Our starting design is an antibody Fv, seated against the acidic strands of a CPXCG motif-containing cysteine-rich protein from Pseudomonadota.

The target: MKELTEKSISCPYCGETIEVLIDSTDLDEEYIEDCQVCCKPINFLVSESIDGEITVSVYSEDDAY

The starting design: VH: EVQLVESGGGLVQPGGSLRLSCAASGFTFNYGYMHWVRQAPGKGLEWVAEFRYVTGPSYYADSVKGRFTISADTSKNTAYLQMNSLRAEDTAVYYCARGKSNPDRPMYRGPIAYWGQGTLVTVSS VL: DIQMTQSPSSLSASVGDRVTITCRASQSIYSLLAWYQQKPGKAPKLLIYSATKLQSGVPSRFSGSRSGTDFTLTISSLQPEDFATYYCQQDFGNLRTFGQGTKVEIK

Co-folded model of the target and the binder:
């Protein structure tokens, strides 16, 4: 069964705190969603912490260096 | 059932203008990305432009920035590519395309997954 | 810009052969790469996205893999309908970049 988790992240481009929905089926997945404030493409990586919690890392195109 | 049908291609002189249309059906024109991709005769694929439907910026390849404009008319489920200051090197088959989308994540920027049949643009004096 | 270097530019193979095509990105793009098939006179068709995910309706003989900035498309047993040109595309940056293509010819 699909479950969506709400997470707060800071946009790596504009710095605004935005709320995003993370699907648990995206674990170990990389994808792009645009910032709802500045509209720039944010790279997402969904992972699982040592404690079993779903976490998300976000980065910009410039952070891929 | 996603269908994309391009039109508006043809012969145009250098420096001229042309507007391509992409009539869309089989999805709601309020999520996801629309793209234009071109292919010069005997050459590979070149991504040209994209826009995110609803709100957001358009992005352009450097080779066309300042000359081409991508847009849409939601009431007609149609995307457009306005091409100005055309050059011989713009000669290509132009495809409109749509990325994968997710209604639960309307900001999702998916890979290009659906393509039209293409329309030929020839820029020649 | 992110450059995608695709190799080989062409190859010939027989039905039943295992075929591999590679792309190298000029910088990290994580797993944000897609593979496309294009037959003469037709639009491209998505085969693989996110480096390894098979698009719906694509035969299971197609697979993708990633090692760092190197990406591979594999056809495990080449079929007559697989003669085509194959393109990789990075989905990471603001600008999407295609590789130059690999033409696969059936002997």
């Amino acid at each position: 069964m699909k479950e969506l988790t709400e997470k707060s992240i800071s946009c790596p481009y504009c710095g605004e705190t935005i709320e995003v929905l993370i699907d648990s089926t995206d674990l170990d997945e990389e994808y792009i969603e645009d910032c709802q404030v500045c509209c720039k493409p944010i790279n997402f990586l969904v992972s699982e912490s040592i404690d079993g919690e779903i976490t998300v890392s976000v980065y910009s195109e410039d952070d891929a260096y | 059932e996603v269908q994309l049908v391009e039109s508006g291609g043809g012969l145009v002189q250098p420096g001229g203008s042309l507007r391509l249309s992409c009539a869309a059906s089989g999805f709601t024109f309020n999520y996801g990305y629309m793209h234009w991709v071109r292919q010069a005769p005997g050459k590979g694929l070149e991504w040209v432009a994209e826009f995110r439907y609803v709100t957001g910026p358009s992005y352009y390849a450097d080779s066309v920035k300042g000359r081409f404009t991508i847009s849409a008319d939601t009431s007609k489920n149609t995307a457009y590519l306005q091409m100005n200051s055309l050059r011989a090197e713009d000669t290509a088959v132009y495809y409109c395309a749509r990325g994968k989308s997710n209604p639960d994540r309307p900001m999702y920027r998916g890979p290009i997954a659906y393509w039209g049949q293409g329309t030929l643009v020839t820029v020649s004096s | 810009d992110i450059q995608m270097t695709q190799s080989p530019s062409s190859l010939s193979a027989s039905v039943g052969d295992r075929v591999t095509i590679t792309c190298r990105a000029s910088q990290s793009i994580y797993s944000l790469l897609a593979w496309y098939q294009q037959k003469p006179g037709k639009a491209p068709k998505l085969l693989i996205y996110s480096a390894t995910k098979l698009q719906s309706g694509v035969p299971s003989r197609f697979s993708g893999s990633r090692s760092g900035t190197d990406f591979t498309l594999t056809i495990s047993s080449l079929q007559p309908e697989d003669f085509a040109t194959y393109y990789c595309q990075q989905d990471f940056g603001n600008l999407r970049t295609f590789g130059q293509g690999t033409k696969v010819e059936i002997k």

Numbering runs sequentially along each chain. The structures and outcomes are all model predictions, untested at the bench.

Heavy CDR-H3 lies along a target strand, with heavy R109 and M107 making backbone hydrogen bonds to target I32 and D34. Heavy R105 forms salt bridges with target D26 and E33, while the light chain covers target E29, E30 and the C-terminal region. This is our first baseline.

We begin in CDR-L1 with light I29→P and Y30→G. The isoleucine grazes target E30, and the tyrosine rests against target E30 and Y59. As a result of these mutations, predicted affinity is gained, and this mutant becomes the baseline. Proline makes no lasting contact and glycine only brushes E30, so contacts don't explain the gain. Perhaps the loop sits better without the bulky ring.

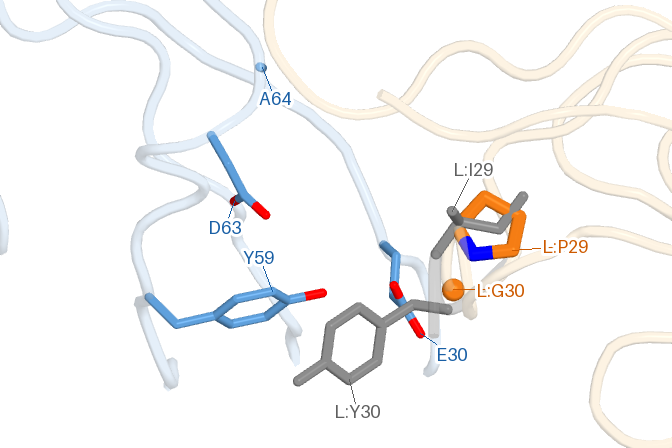
Light Y30→G and I29→P near target E30, Y59 and A64, with old side chains gray, new ones orange and target residues blue. In every panel, a dashed line is a polar contact in that particular model; the text counts only contacts that most of the models share.

Next come light Q27→L and S31→D. The glutamine has no stable contact, and the serine skims target E30. Predicted affinity following these mutations turns out lower. Neither replacement engages the target, and light K53 stops resting on target E29. An aspartate is probably unwelcome beside these glutamates.

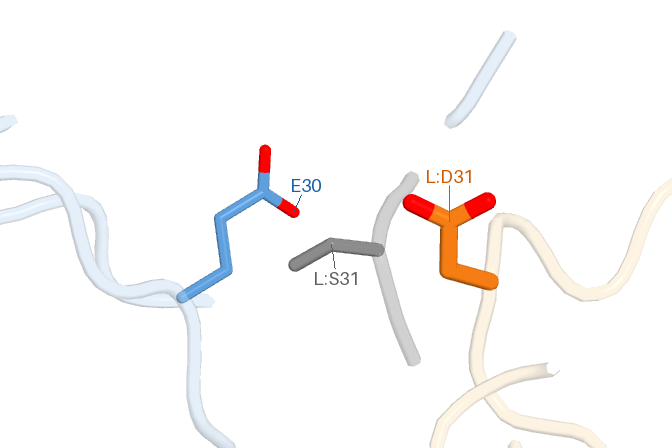
Light S31→D with target E30.

Now take heavy Y59→L and light N94→Y. The tyrosine, in CDR-H2, grazes target C39 and P41; the asparagine, in CDR-L3, leans on P41. Judged against the baseline, the pair confers essentially no change in predicted binding, so we leave it behind. The leucine loses touch, while the new tyrosine lies against target K40 and P41 and hydrogen-bonds through its backbone to target E61. Gains and losses may cancel.

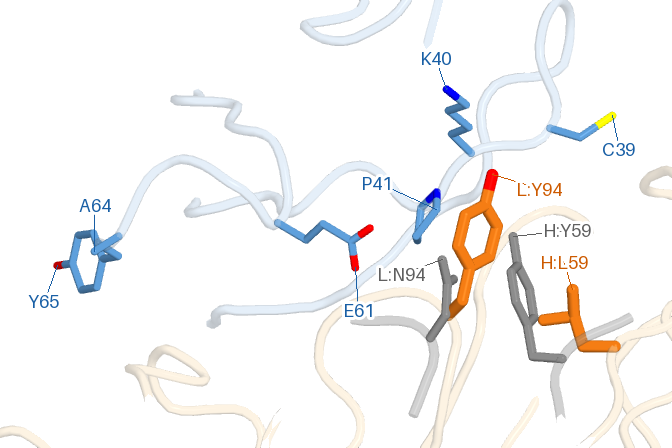
Light N94→Y and heavy Y59→L around target C39, K40, P41 and E61.

In CDR-L3 we try light D91→R and F92→L. The aspartate brushes target I32, and the phenylalanine covers target N43, Y59 and E61. The modelled result is a gain in affinity, and both mutations join the baseline. Leucine settles against target E61 and A64. Arginine still only brushes I32, but heavy R109 gains a salt bridge to target D34. Trading negative charge for positive plausibly suits this acidic surface, though leucine may share the credit.

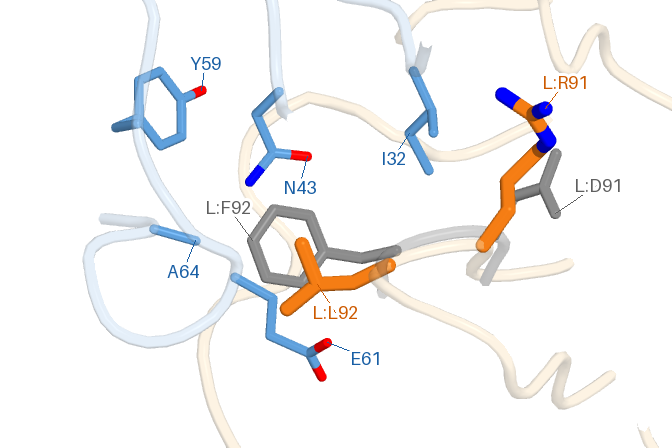
Light F92→L and D91→R near target I32, N43, Y59, E61 and A64.

At the same positions, light R91→H and L92→H replace the faint contact with target I32 and the packing against target E61 and A64. Computed affinity turns out far lower. Light H92 hydrogen-bonds to target N43 but leaves A64, and light S50 loses its bond to the backbone of target E30. Mostly neutral and rather polar, histidine may substitute poorly for both arginine and leucine.

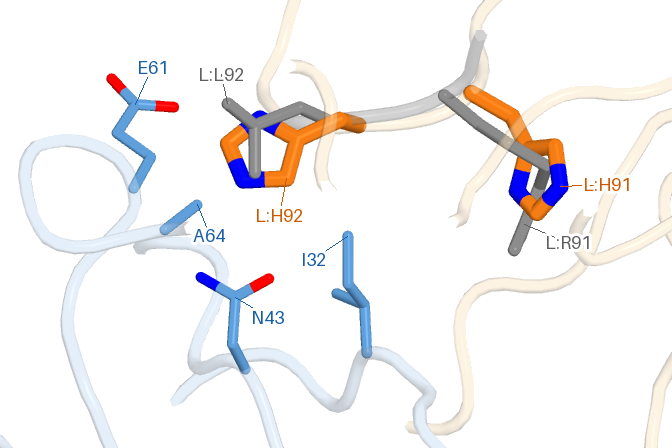
Light L92→H and R91→H near target I32, N43, E61 and A64.

Consider heavy R109→Y with light S31→N. The arginine holds target I32 and salt-bridges target D34; the serine touches target E30 and bonds to it through its backbone. Against the baseline, this mutant shows diminished predicted binding. Asparagine adds a hydrogen bond to E30, and tyrosine keeps the backbone bond to I32. The salt bridge, however, is gone, as is the bond from heavy Y33 to D34, which likely outweighs the additions.

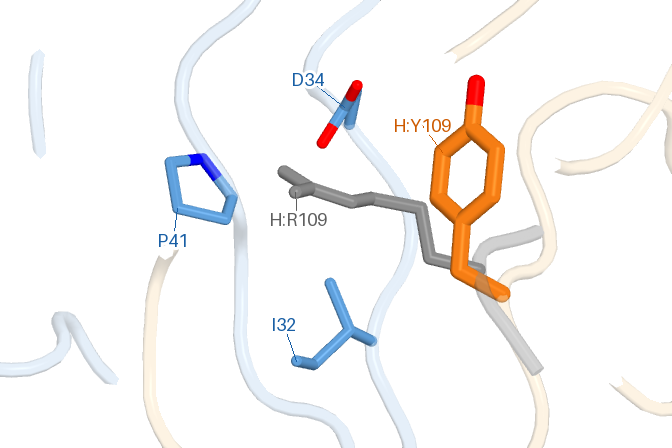
Heavy R109→Y with target I32, D34 and P41.

Light L32→A and L92→I alter the leucines resting on target E30, Y31 and I32 and on target E61 and A64, respectively. As a result, much predicted affinity is lost. Neither replacement keeps a stable contact, and nearby hydrogen bonds disappear. Alanine is presumably too short, and isoleucine may branch too near the backbone.

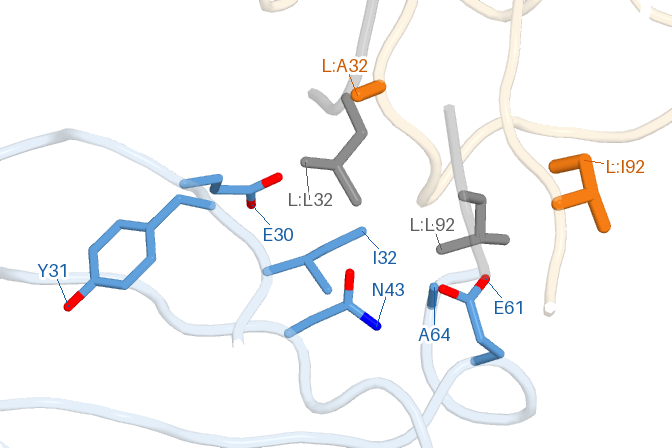
Light L32→A and L92→I near target E30, Y31, I32, E61 and A64.

We turn to heavy Y33→H and Y108→N. The first tyrosine, in CDR-H1, hydrogen-bonds to target D34; the second, in CDR-H3, lies against target Y31 and E33. Predicted affinity following these mutations is far lower. The mutant cannot be placed reliably, so we can only suspect that one or both tyrosines anchor the complex.

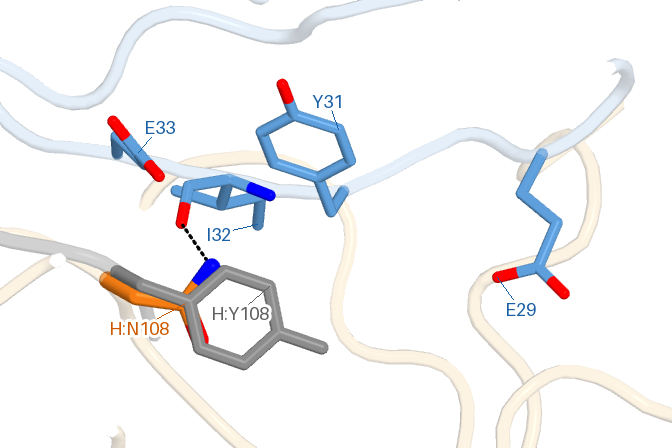
Heavy Y108→N with target E29, Y31, I32 and E33.

Then come light Y49→Q and R91→N. This framework tyrosine leans on target E29, while the arginine skims target I32. Judged against the baseline, they confer weaker modelled binding. Both positions lose touch, and heavy R109 loses its salt bridge to target D34. Light R91 may help indirectly, though removing the ring could also account for the drop.

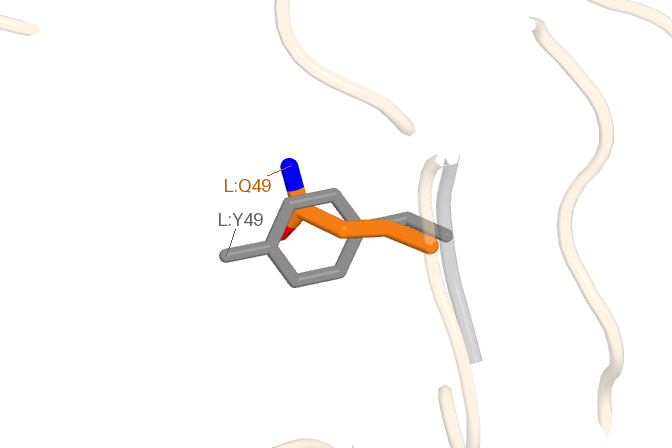
Light Y49→Q, with the old binder laid onto the new pose and no target residue close enough to draw.

Heavy Y108→G is paired with light G30→L. The tyrosine covers target Y31 and E33, and the glycine grazes target E30, A64 and Y65. The result is a large loss of predicted affinity, with no trustworthy placement. Stripping away the ring could be responsible, as could crowding the light loop.

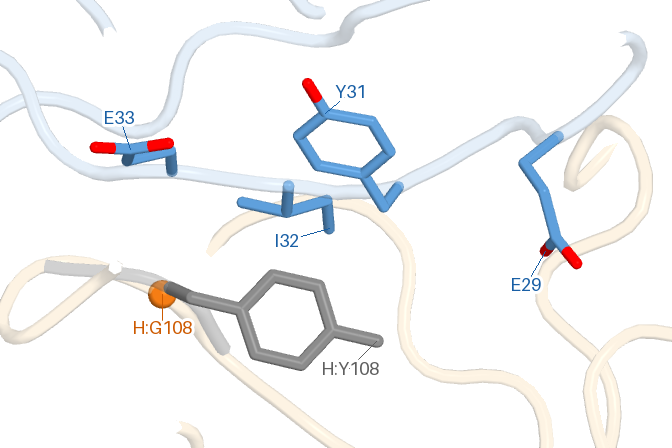
Heavy Y108→G with target E29, Y31, I32 and E33.

Now we have heavy D104→R and light L92→F. The aspartate touches target L4, and the leucine target E61 and A64. Expected affinity turns out lower. Arginine still touches L4 but finds no salt bridge. Phenylalanine returns to target N43, Y59 and E61, while light S28 and R66 lose their bonds to the backbone of target Y65. The ring may disturb that end of the target.

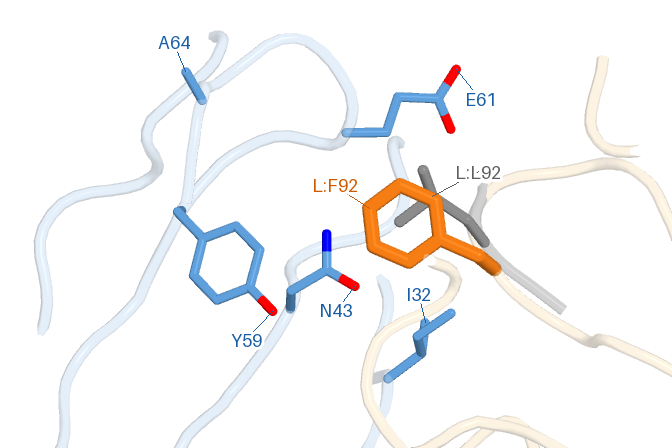
Light L92→F with target N43, Y59, E61 and A64.

With heavy Y59→R and Y108→H, we replace a tyrosine grazing target C39 and one covering target Y31 and E33. Compared with the baseline, predicted binding is greatly diminished. Yet arginine salt-bridges target D34, and histidine keeps the packing and hydrogen-bonds to E33. These contacts don't explain the drop, though light S50 and L92 let go of target E30 and E61, respectively.

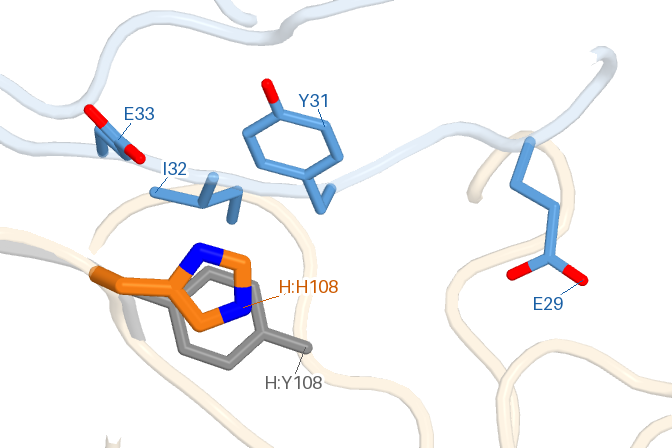
Heavy Y108→H with target E29, Y31, I32 and E33.

Back in CDR-L1, we make light P29→I and G30→S. Both old residues brush target A64, and the glycine also target E30 and Y65. As a result, predicted affinity is gained, giving us a new baseline. The restored isoleucine makes only faint contact, but serine hydrogen-bonds to target Y59 and the backbone of Y65, and nestles against Y65. A small hydroxyl-bearing side chain seems well suited to securing the target's tail.

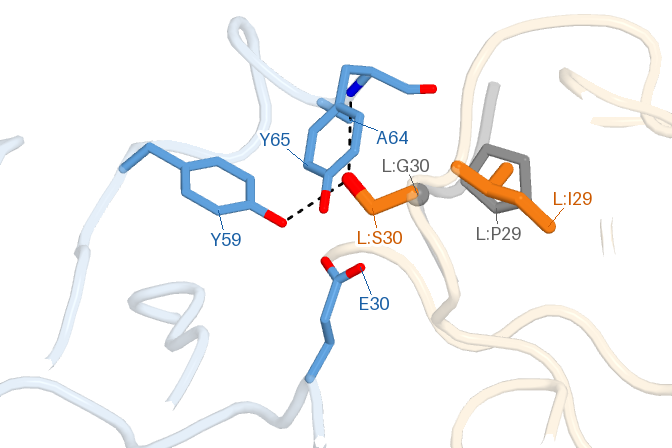
Light G30→S and P29→I near target E30, Y59, A64 and Y65.

Next are heavy Y108→F and light L32→M. The tyrosine now hydrogen-bonds to target E29 besides covering target Y31 and E33; the leucine spans target E30, Y31 and I32. Computed affinity following these mutations is lower. Phenylalanine keeps the packing but lacks the hydroxyl to bond with E29, and methionine misses Y31. Either loss may matter.

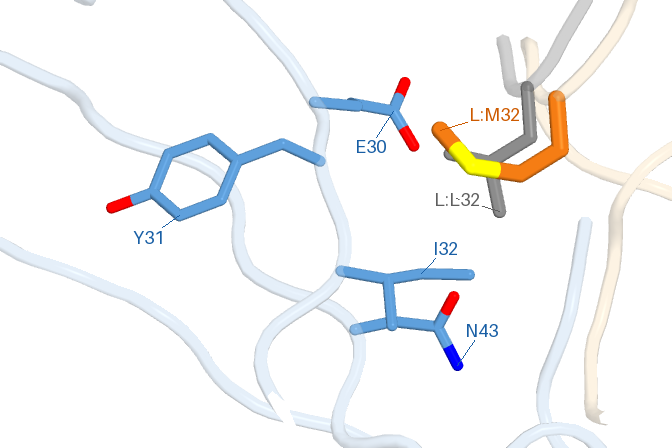
Light L32→M with target E30, Y31 and I32.

Light S30→G and L92→F change the serine bonded to target Y59 and Y65 and the leucine against target E61 and A64. Judged against the baseline, they confer much weaker predicted binding. Phenylalanine keeps the leucine's partners, but glycine merely skims target E30. Losing the serine's bonds probably contributes.

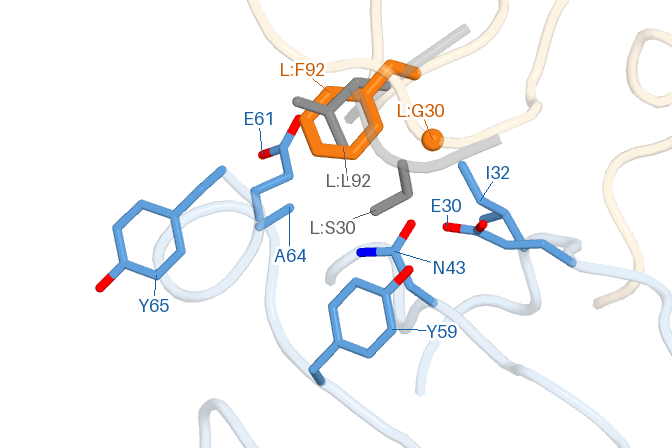
Light L92→F and S30→G near target E30, Y59, E61, A64 and Y65.

Take heavy M107→R with light L92→F. The methionine rests on target D34 and pairs with its backbone; the leucine touches target E61 and A64. As a result, predicted affinity falls sharply. The antibody sits differently, with arginine salt-bridging D34 but pairing with the backbone of target I32, and phenylalanine moving to target Y65. The shifted strand pairing may cost more than the charge earns.

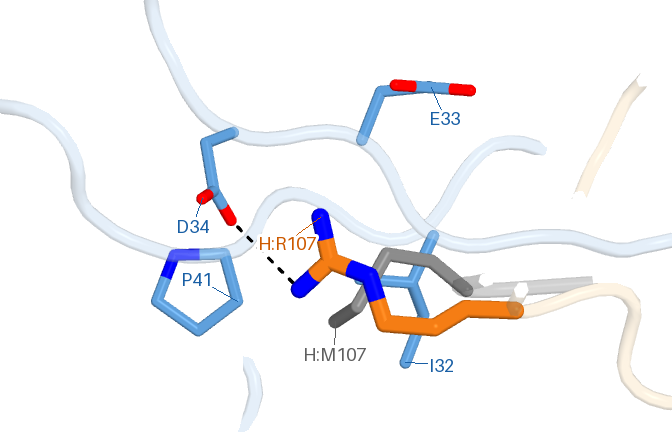
Heavy M107→R near target I32, E33 and D34, with the old binder laid onto the new pose.

The best design overall carries light Y30→S, D91→R and F92→L. Its modelled interface is confident, and it is predicted to bind far better than the start.

Its sequence: VH: EVQLVESGGGLVQPGGSLRLSCAASGFTFNYGYMHWVRQAPGKGLEWVAEFRYVTGPSYYADSVKGRFTISADTSKNTAYLQMNSLRAEDTAVYYCARGKSNPDRPMYRGPIAYWGQGTLVTVSS VL: DIQMTQSPSSLSASVGDRVTITCRASQSISSLLAWYQQKPGKAPKLLIYSATKLQSGVPSRFSGSRSGTDFTLTISSLQPEDFATYYCQQRLGNLRTFGQGTKVEIK

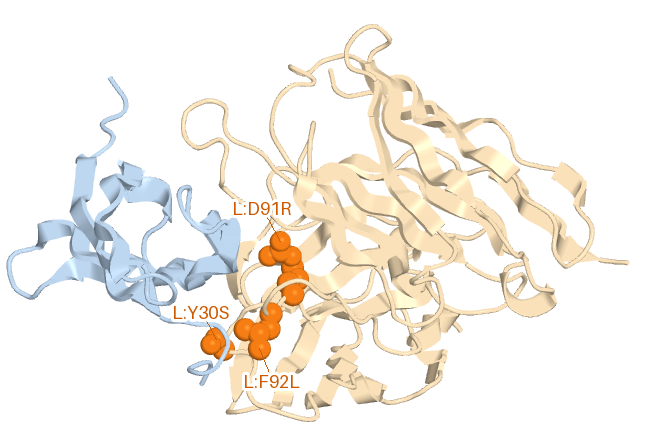
The final complex, with the target pale blue, the binder pale orange and side chains that differ from the start as orange spheres.

So what does this target want? Mutations always came in pairs, so each preference is an inference. The predictions favor a CDR-H3 paired with the backbone of target I32 and D34, with methionine at heavy 107 and arginines at heavy 105 and 109 meeting target D26, E33 and D34. They favor tyrosines at heavy 33, for target D34, and heavy 108, for target E29, Y31 and E33.

On the light chain, they favor serine at 30 to hold target Y59 and Y65, leucines at 32 and 92 for close packing, tyrosine at 49 against target E29, and arginine at 91. They argue against acid at light 31, bulk at light 30, rings at light 92, and replacing heavy Y108. Even on this acidic target, added arginines are no sure gain, particularly when the strand pairing shifts.